Researcher: The target is a NadR/Ttd14 AAA domain-containing protein from Mesorhizobium: MSGDRENRKVKILICGAFSAGKTETVLATKTLLETNGHKVSLVEEVARKAPFALNKSQDFETTSWLYCQQICSEIEASKDGAAITICDRGIPDIFSHFLDTMEKASKPGPFLDALFPALKQWCSTYGKVFFCPVDHGIPVQVDSLRVADPAYRLKMENHSLEALEMLDVQYVGLSFEKEHRANAIYQSIANL

The starting design is a 63-residue minibinder: MSKYEKIFEKMKKEYDIEDVFKYFIEVMEEAGEDATDEELEIIKRMAEYIAEMIMRRKGYFLN

Here is the predicted structure of the unmutated complex.
């Protein structure tokens, strides 16, 4: 990290669609950084805290709620003095699920006219963004009797990439080989 | 306290959630990348309030 007065801190985002191995990547990256003497703060996925179903109908109000909760979590994490904050999903992931909802023909409401610029603006607070690609050759169990629909997995990954593009977010694509991801992230952060 | 906090507290009493949210966006744009710790705190409080009001509108109990 280059040294200047305030930018010894960095907030990174690890994003990607369902089943991309993000949690494993986040934990491995945190461990590697801590082993090398860095203090790390972790922002966990806010969707797990929602008291309502998120996977099928992420309307405008739900997206606004997720956005507000994400901002709160990221600001709270900034208070703990860690030089590095890792966000396990973030604004692009929230927006990607809203895109799936919009594809079903609903027009954006008044909040979306204001919300989209705010989503884009908040993305500038991520110092580095890493995308975890999905390995579509590996099925994912949804319960003991079923696997996730491959077409849906591909569609949601495409929405994740679309969200990054619409929000004008620069990102580093990570390897499908999960064991290589933490070191790639570490080297990328070291060059900031 | 900052002007943002004064206006926010007035808006909570007099305005609906859509207007508060619009103001929240304006605050974020004005504070920008160099938001102070005080500005970040008011942004967080505004976001908390908006999230709570969304939950109430959807009919969920928060406490």
């Amino acid at each position: 990290m280059s040294g200047d007065r305030e930018n010894r801190k960095v907030k990174i985002l690890i994003c990607g669609a369902f089943s991309a191995g993000k949690t494993e990547t986040v934990l491995a990256t945190k461990t590697l950084l801590e082993t090398n003497g860095h203090k790390v703060s972790l922002v966990e996925e806010v969707a797990r805290k929602a008291p309502f179903a998120l996977n099928k109908s992420q309307d405008f109000e739900t997206t606004s709620w997720l956005y507000c909760q994400q901002i709160c979590s990221e600001i709270e994490a900034s208070k703990d003095g860690a030089a590095i904050t890792i966000c396990d999903r973030g604004i692009p992931d929230i927006f990607s699920h809203f895109l799936d909802t919009m594809e079903k023909a609903s027009k954006p409401g008044p909040f979306l006219d204001a919300l989209f610029p705010a989503l884009k603006q908040w993305c500038s607070t991520y110092g580095k963004v890493f995308f975890c690609p999905v390995d579509h050759g590996i099925p994912v169990q949804v319960d003991s009797l079923r696997v996730a629909d491959p077409a849906y997995r591909l569609k949601m990954e495409n929405h994740s990439l679309e969200a990054l593009e619409m929000l004008d977010v620069q990102y580093v694509g990570l390897s499908f080989e999960k064991e290589h991801r933490a070191n790639a992230i570490y080297q990328s952060i070291a060059n900031l | 306290m900052s002007k943002y906090e004064k206006i926010f507290e007035k808006m909570k009493k007099e305005y609906d959630i859509e207007d508060v949210f619009k103001y929240f966006i304006e605050v974020m744009e004005e504070a920008g990348e160099d938001a102070t710790d005080e500005e970040l705190e008011i942004i967080k409080r505004m976001a908390e309030y908006i999230a709570e009001m969304i939950m109430r509108r959807k009919g969920y109990f928060l406490n």

How does it sit?

Modeller: All structures and binding outcomes here come from computation, not from measurement. The binder's helix 2 lies against target residues including F111, A118 and W122. Its helix 3 follows the target helix running from E61 to K79, and the binder's tail end reaches the target's P51 and F52. Each step starts from the best design so far, the parent sequence.

Researcher: In helix 2, E29 only grazes the target's Q121. What does E29D do?

Modeller: Computed binding goes up, and D29 enters the parent sequence. Aspartate also just grazes Q121, while the binder's F21 trades the target's S64 for A114. These contacts don't explain the gain.

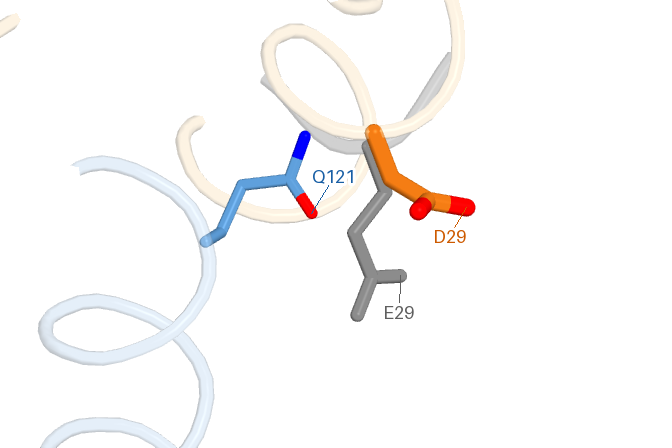
E29D beside the target's Q121, with the old side chain gray, the new one orange and target residues blue. Dashes in these pictures mark polar contacts in a single prediction; a bond that most other predictions lack is treated as absent in the text.

Researcher: What about E18W with E48I? E18 in helix 2 touches the target's F111, and E48 in helix 3 its C72.

Modeller: The pair is expected to reduce affinity and is dropped. W18 lies against the target's F60 and E61, and I48 stays on C72. The effects of the two changes can't be separated.

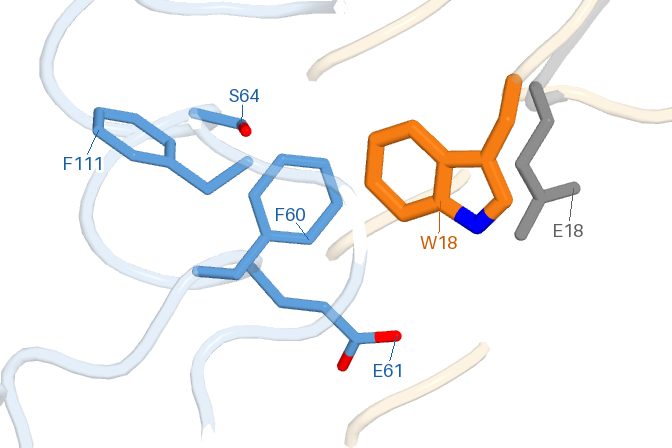
E18W with the target's F60, E61, S64 and F111.

Researcher: I50 in helix 3 rests on the target's C68. How does I50F fare?

Modeller: It is computed to be unfavorable, so isoleucine stays. The ring keeps C68 and adds the target's S64, but the binder's E41 loses its salt bridge to the target's K79. The extra bulk may disturb how the helix sits.

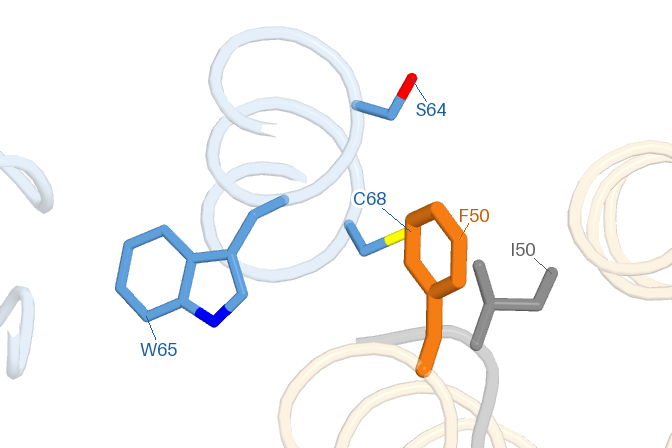
I50F with the target's S64, W65 and C68.

Researcher: One turn earlier, A47 also meets the target's C68. And A47W?

Modeller: Computed binding goes down sharply, and alanine stays. Tryptophan adds the target's I71, L115 and A118, yet the binder's L40 and Y60 lose contacts at opposite ends of the interface. A large ring in the middle probably wedges the surfaces apart.

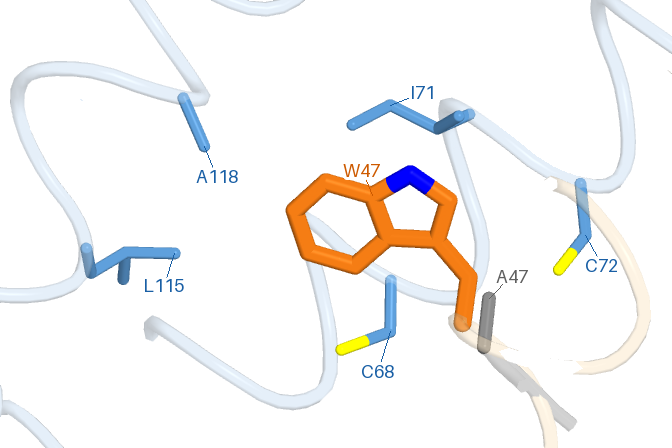
A47W with the target's C68, I71, C72, L115 and A118.

Researcher: This step pairs E48D with M55A in helix 3. E48 touches the target's C72, and M55 its P51, F52 and W65. What happens?

Modeller: The design is expected to be a much weaker binder and is set aside. D48 only brushes the target's Q69 and C72, and A55 hardly reaches W65. Losing methionine's fit among the rings is a plausible cause, but shortening residue 48 could also matter.

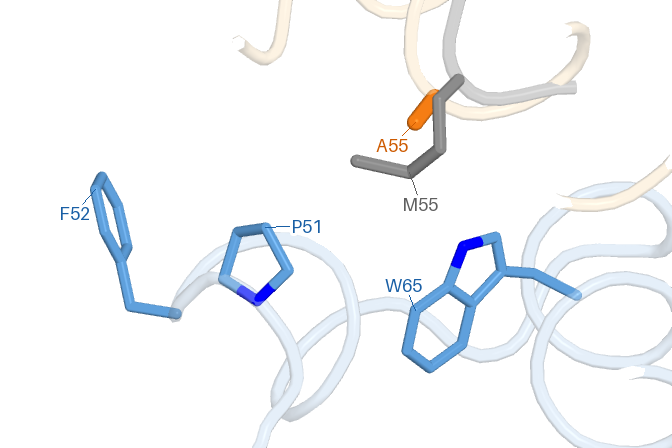
M55A with the target's P51, F52 and W65.

Researcher: Next door, I54 lies against the target's E61, S64 and W65. What does I54R do?

Modeller: It is predicted to be damaging and isn't kept. The binder shifts, and arginine touches the target's F52 and E61 and hydrogen-bonds to T62. That apparently fails to replace compact nonpolar packing against S64 and W65.

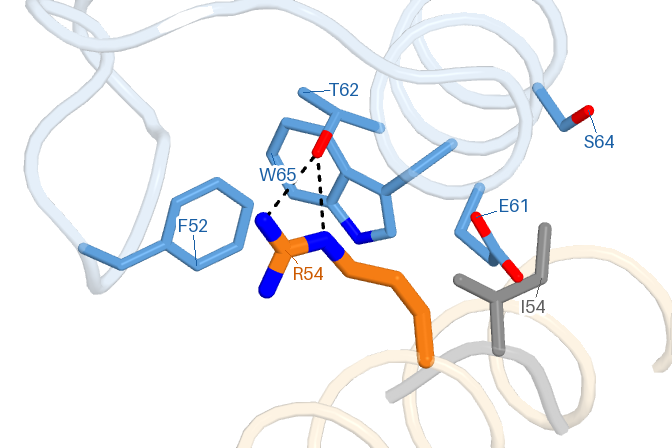
I54R with the target's F52, E61, T62, S64 and W65.

Researcher: K44 in helix 3 touches the target's C72 and I75, forms a salt bridge with its E76 and sits near its like-charged K79. What about K44F?

Modeller: It is predicted to be tolerated, with no clear gain, so lysine stays. Phenylalanine keeps C72 and I75. Losing an attraction and a repulsion together may roughly cancel out.

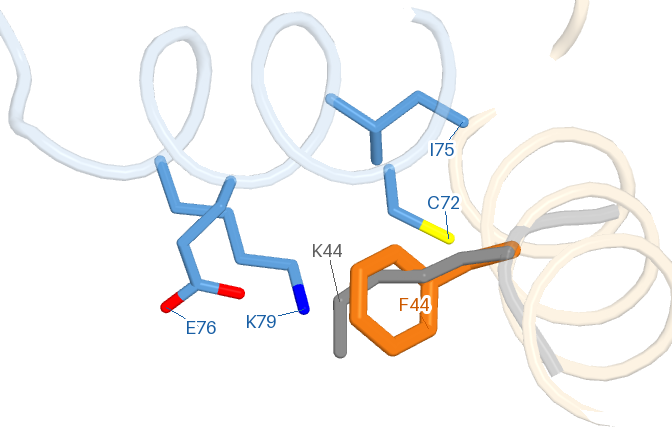
K44F with the target's C72, I75, E76 and K79.

Researcher: At the end of helix 3, K58 touches the target's F52 and E61, with a salt bridge to D59 and a hydrogen bond to T62. How does K58E do?

Modeller: It is expected to reduce affinity greatly and is discarded. Glutamate keeps only the contact with E61, a like charge. The lost bonds and repulsion from this acidic patch probably both contribute.

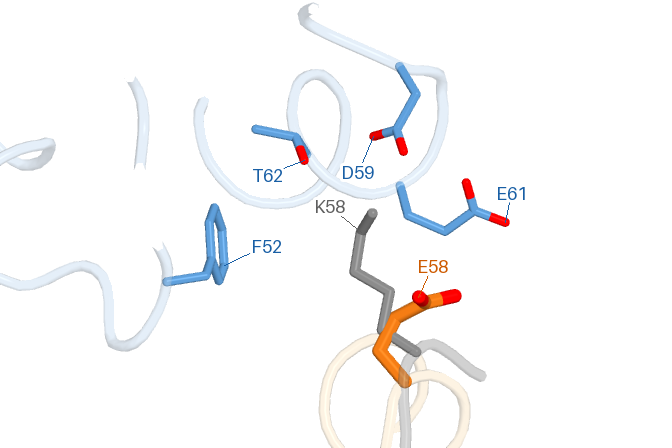
K58E with the target's F52, D59, E61 and T62.

Researcher: Early in helix 3, E41 forms a salt bridge with the target's K79. And E41D?

Modeller: Computed binding is about level, and the parent sequence keeps E41. Aspartate makes the same bridge, suggesting that either length serves.

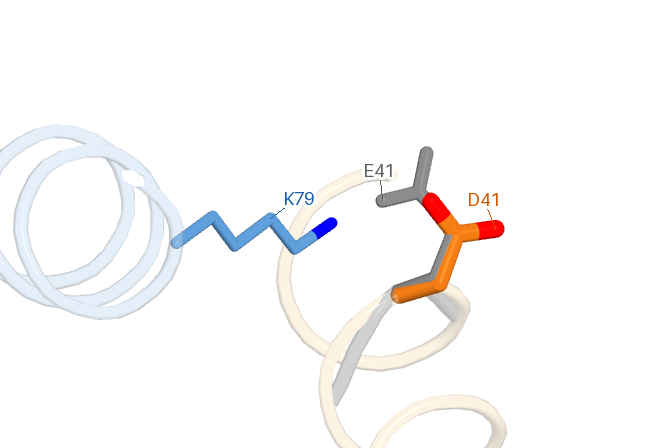
E41D with the target's K79.

Researcher: In helix 2, I25 now rests on the target's A118. What comes of I25L?

Modeller: It is expected to enhance affinity, and L25 is carried forward. Leucine reaches the target's A114 and L115 as well as A118, while the binder's F21 leaves A114 and gains the target's F60, S64 and C68. Moving the side chain's branch outward seems to let both residues fit better.

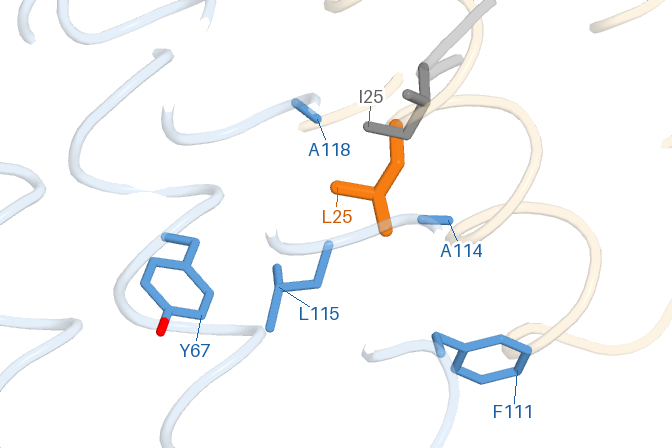
I25L with the target's Y67, F111, A114, L115 and A118.

Researcher: In this parent sequence, the binder's K58 is modelled against the target's F52. What does K58Y do?

Modeller: The change is computed to be strongly unfavorable, so lysine remains. Tyrosine touches and hydrogen-bonds to the target's E61, and the binder shifts. Both replacements at 58 remove a positive charge beside an acidic patch, a likely cost even though this parent's model lacks the D59 bridge.

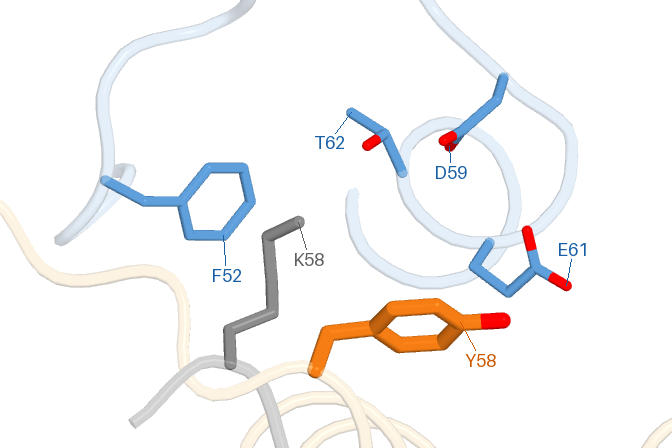
K58Y with the target's F52, D59, E61 and T62.

Researcher: F21 in helix 2 contacts the target's F60, S64, C68 and F111. How about F21R?

Modeller: Computed binding goes down, and F21 stays. Arginine keeps F60 and hydrogen-bonds to S64 but gives up C68 and F111, and the binder's F24 and L25 lose some of their contacts. A charged group probably suits this largely nonpolar patch poorly.

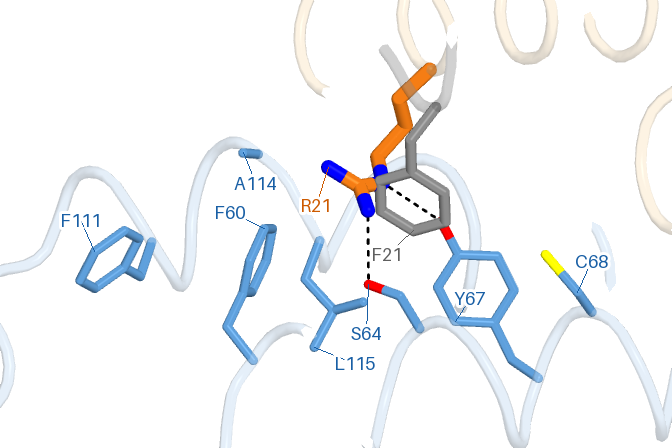
F21R with target residues including F60, S64, C68 and F111.

Researcher: Suppose F21L comes with K44E. F21 has those same partners, and K44 touches the target's C72 and I75, near its K79.

Modeller: That design is expected to be a weaker binder, and neither change is kept. L21 retains only F111. E44 keeps its packing and forms a salt bridge with K79, but meets the target's like-charged E76. Losing the ring may be the cost, though this step doesn't isolate it.

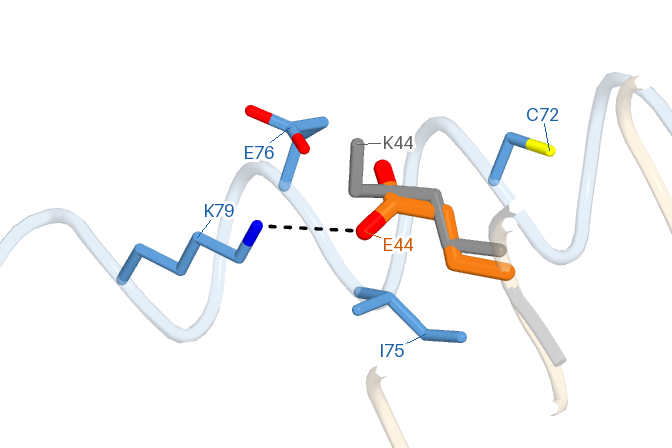
K44E with the target's C72, I75, E76 and K79.

Researcher: A51 in helix 3 lightly brushes the target's W65, C68 and Q69. What does A51V do?

Modeller: Computed binding is essentially unchanged, so A51 stays. Valine sits more closely against W65 and C68. There seems to be room for it, but little to gain by filling that room.

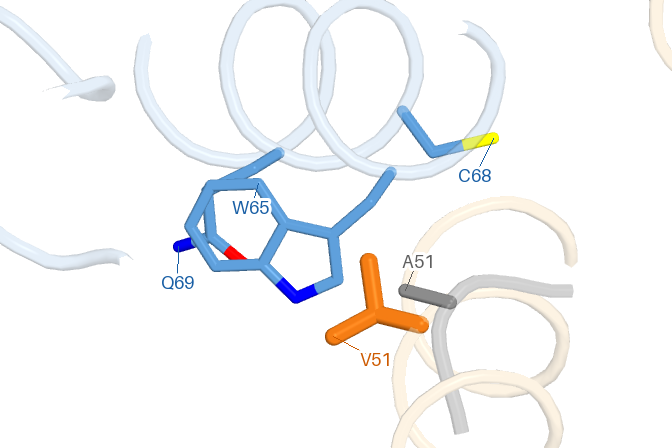
A51V with the target's W65, C68 and Q69.

Researcher: What about E18W with M28V, both in helix 2? E18 now lies near the target's like-charged E61, and M28 touches its I71, A118 and W122.

Modeller: The pair is predicted to be advantageous, and both join the parent sequence. W18 spreads over the target's F60, E61, S64 and F111, while V28 keeps A118 and W122. Exchanging repulsion for aromatic packing may help. However, E18W was also in an unfavorable pair on an earlier parent sequence, and neither change can take the credit alone.

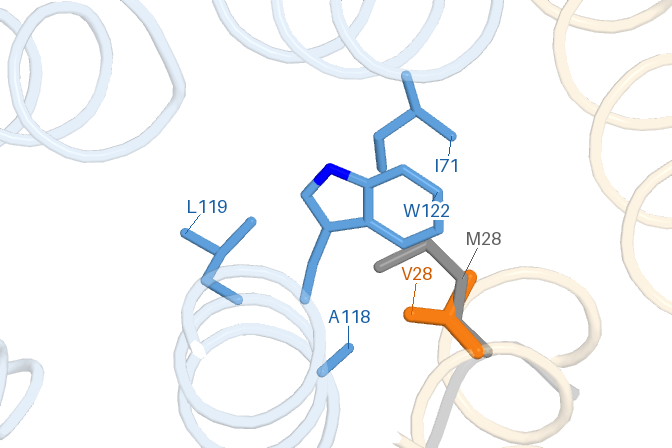
M28V with the target's I71, A118, L119 and W122.

Researcher: The binder's I54 still lies against the target's E61, S64 and W65. And I54E?

Modeller: It is predicted to be severely damaging and is dropped. The binder shifts, and glutamate touches the target's F52 and E61 and hydrogen-bonds to T62, close to the like-charged D59. Like arginine, it abandons S64 and W65, and the added repulsion may explain the larger loss.

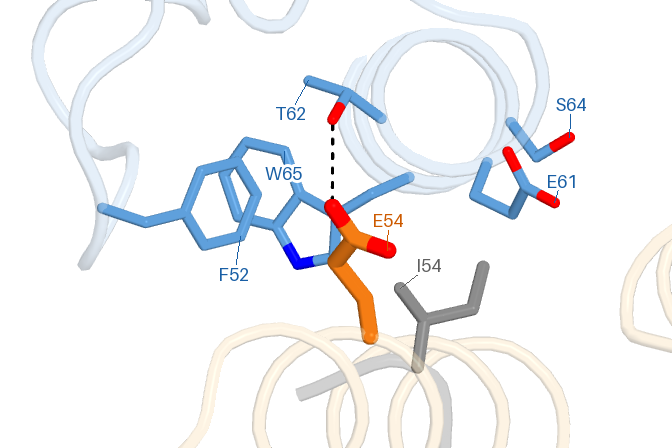
I54E with the target's F52, E61, T62, S64 and W65.

Researcher: Which design comes out best?

Modeller: The one carrying E18W, I25L, M28V and E29D. It has a confidently predicted interface and is expected to be a much stronger binder than the start: MSKYEKIFEKMKKEYDIWDVFKYFLEVVDEAGEDATDEELEIIKRMAEYIAEMIMRRKGYFLN

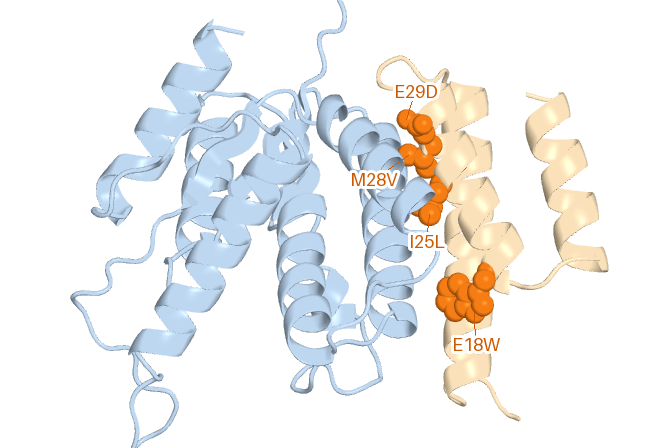
The whole final complex, with the target pale blue, the binder pale orange and side chains that differ from the start as orange spheres.

Researcher: So what does this target want from a binder?

Modeller: On the binder's helix 2, the predictions favor a nonpolar face: phenylalanine at 21 against the target's F60, S64 and C68, and leucine at 25 against its A114, L115 and A118. They also favor W18 and V28 as a pair, and aspartate at 29 for unclear reasons.

On helix 3, they favor a small residue at 47, isoleucine at 50 and 54, and lysine at 58 beside the target's acidic D59 and E61. Methionine at 55 probably matters too, though it was only changed in a pair. Positions 41, 44 and 51 allow some latitude. The predictions argue against large rings at 47 and 50, arginine at 21, either charge at 54, and giving up the positive charge at 58.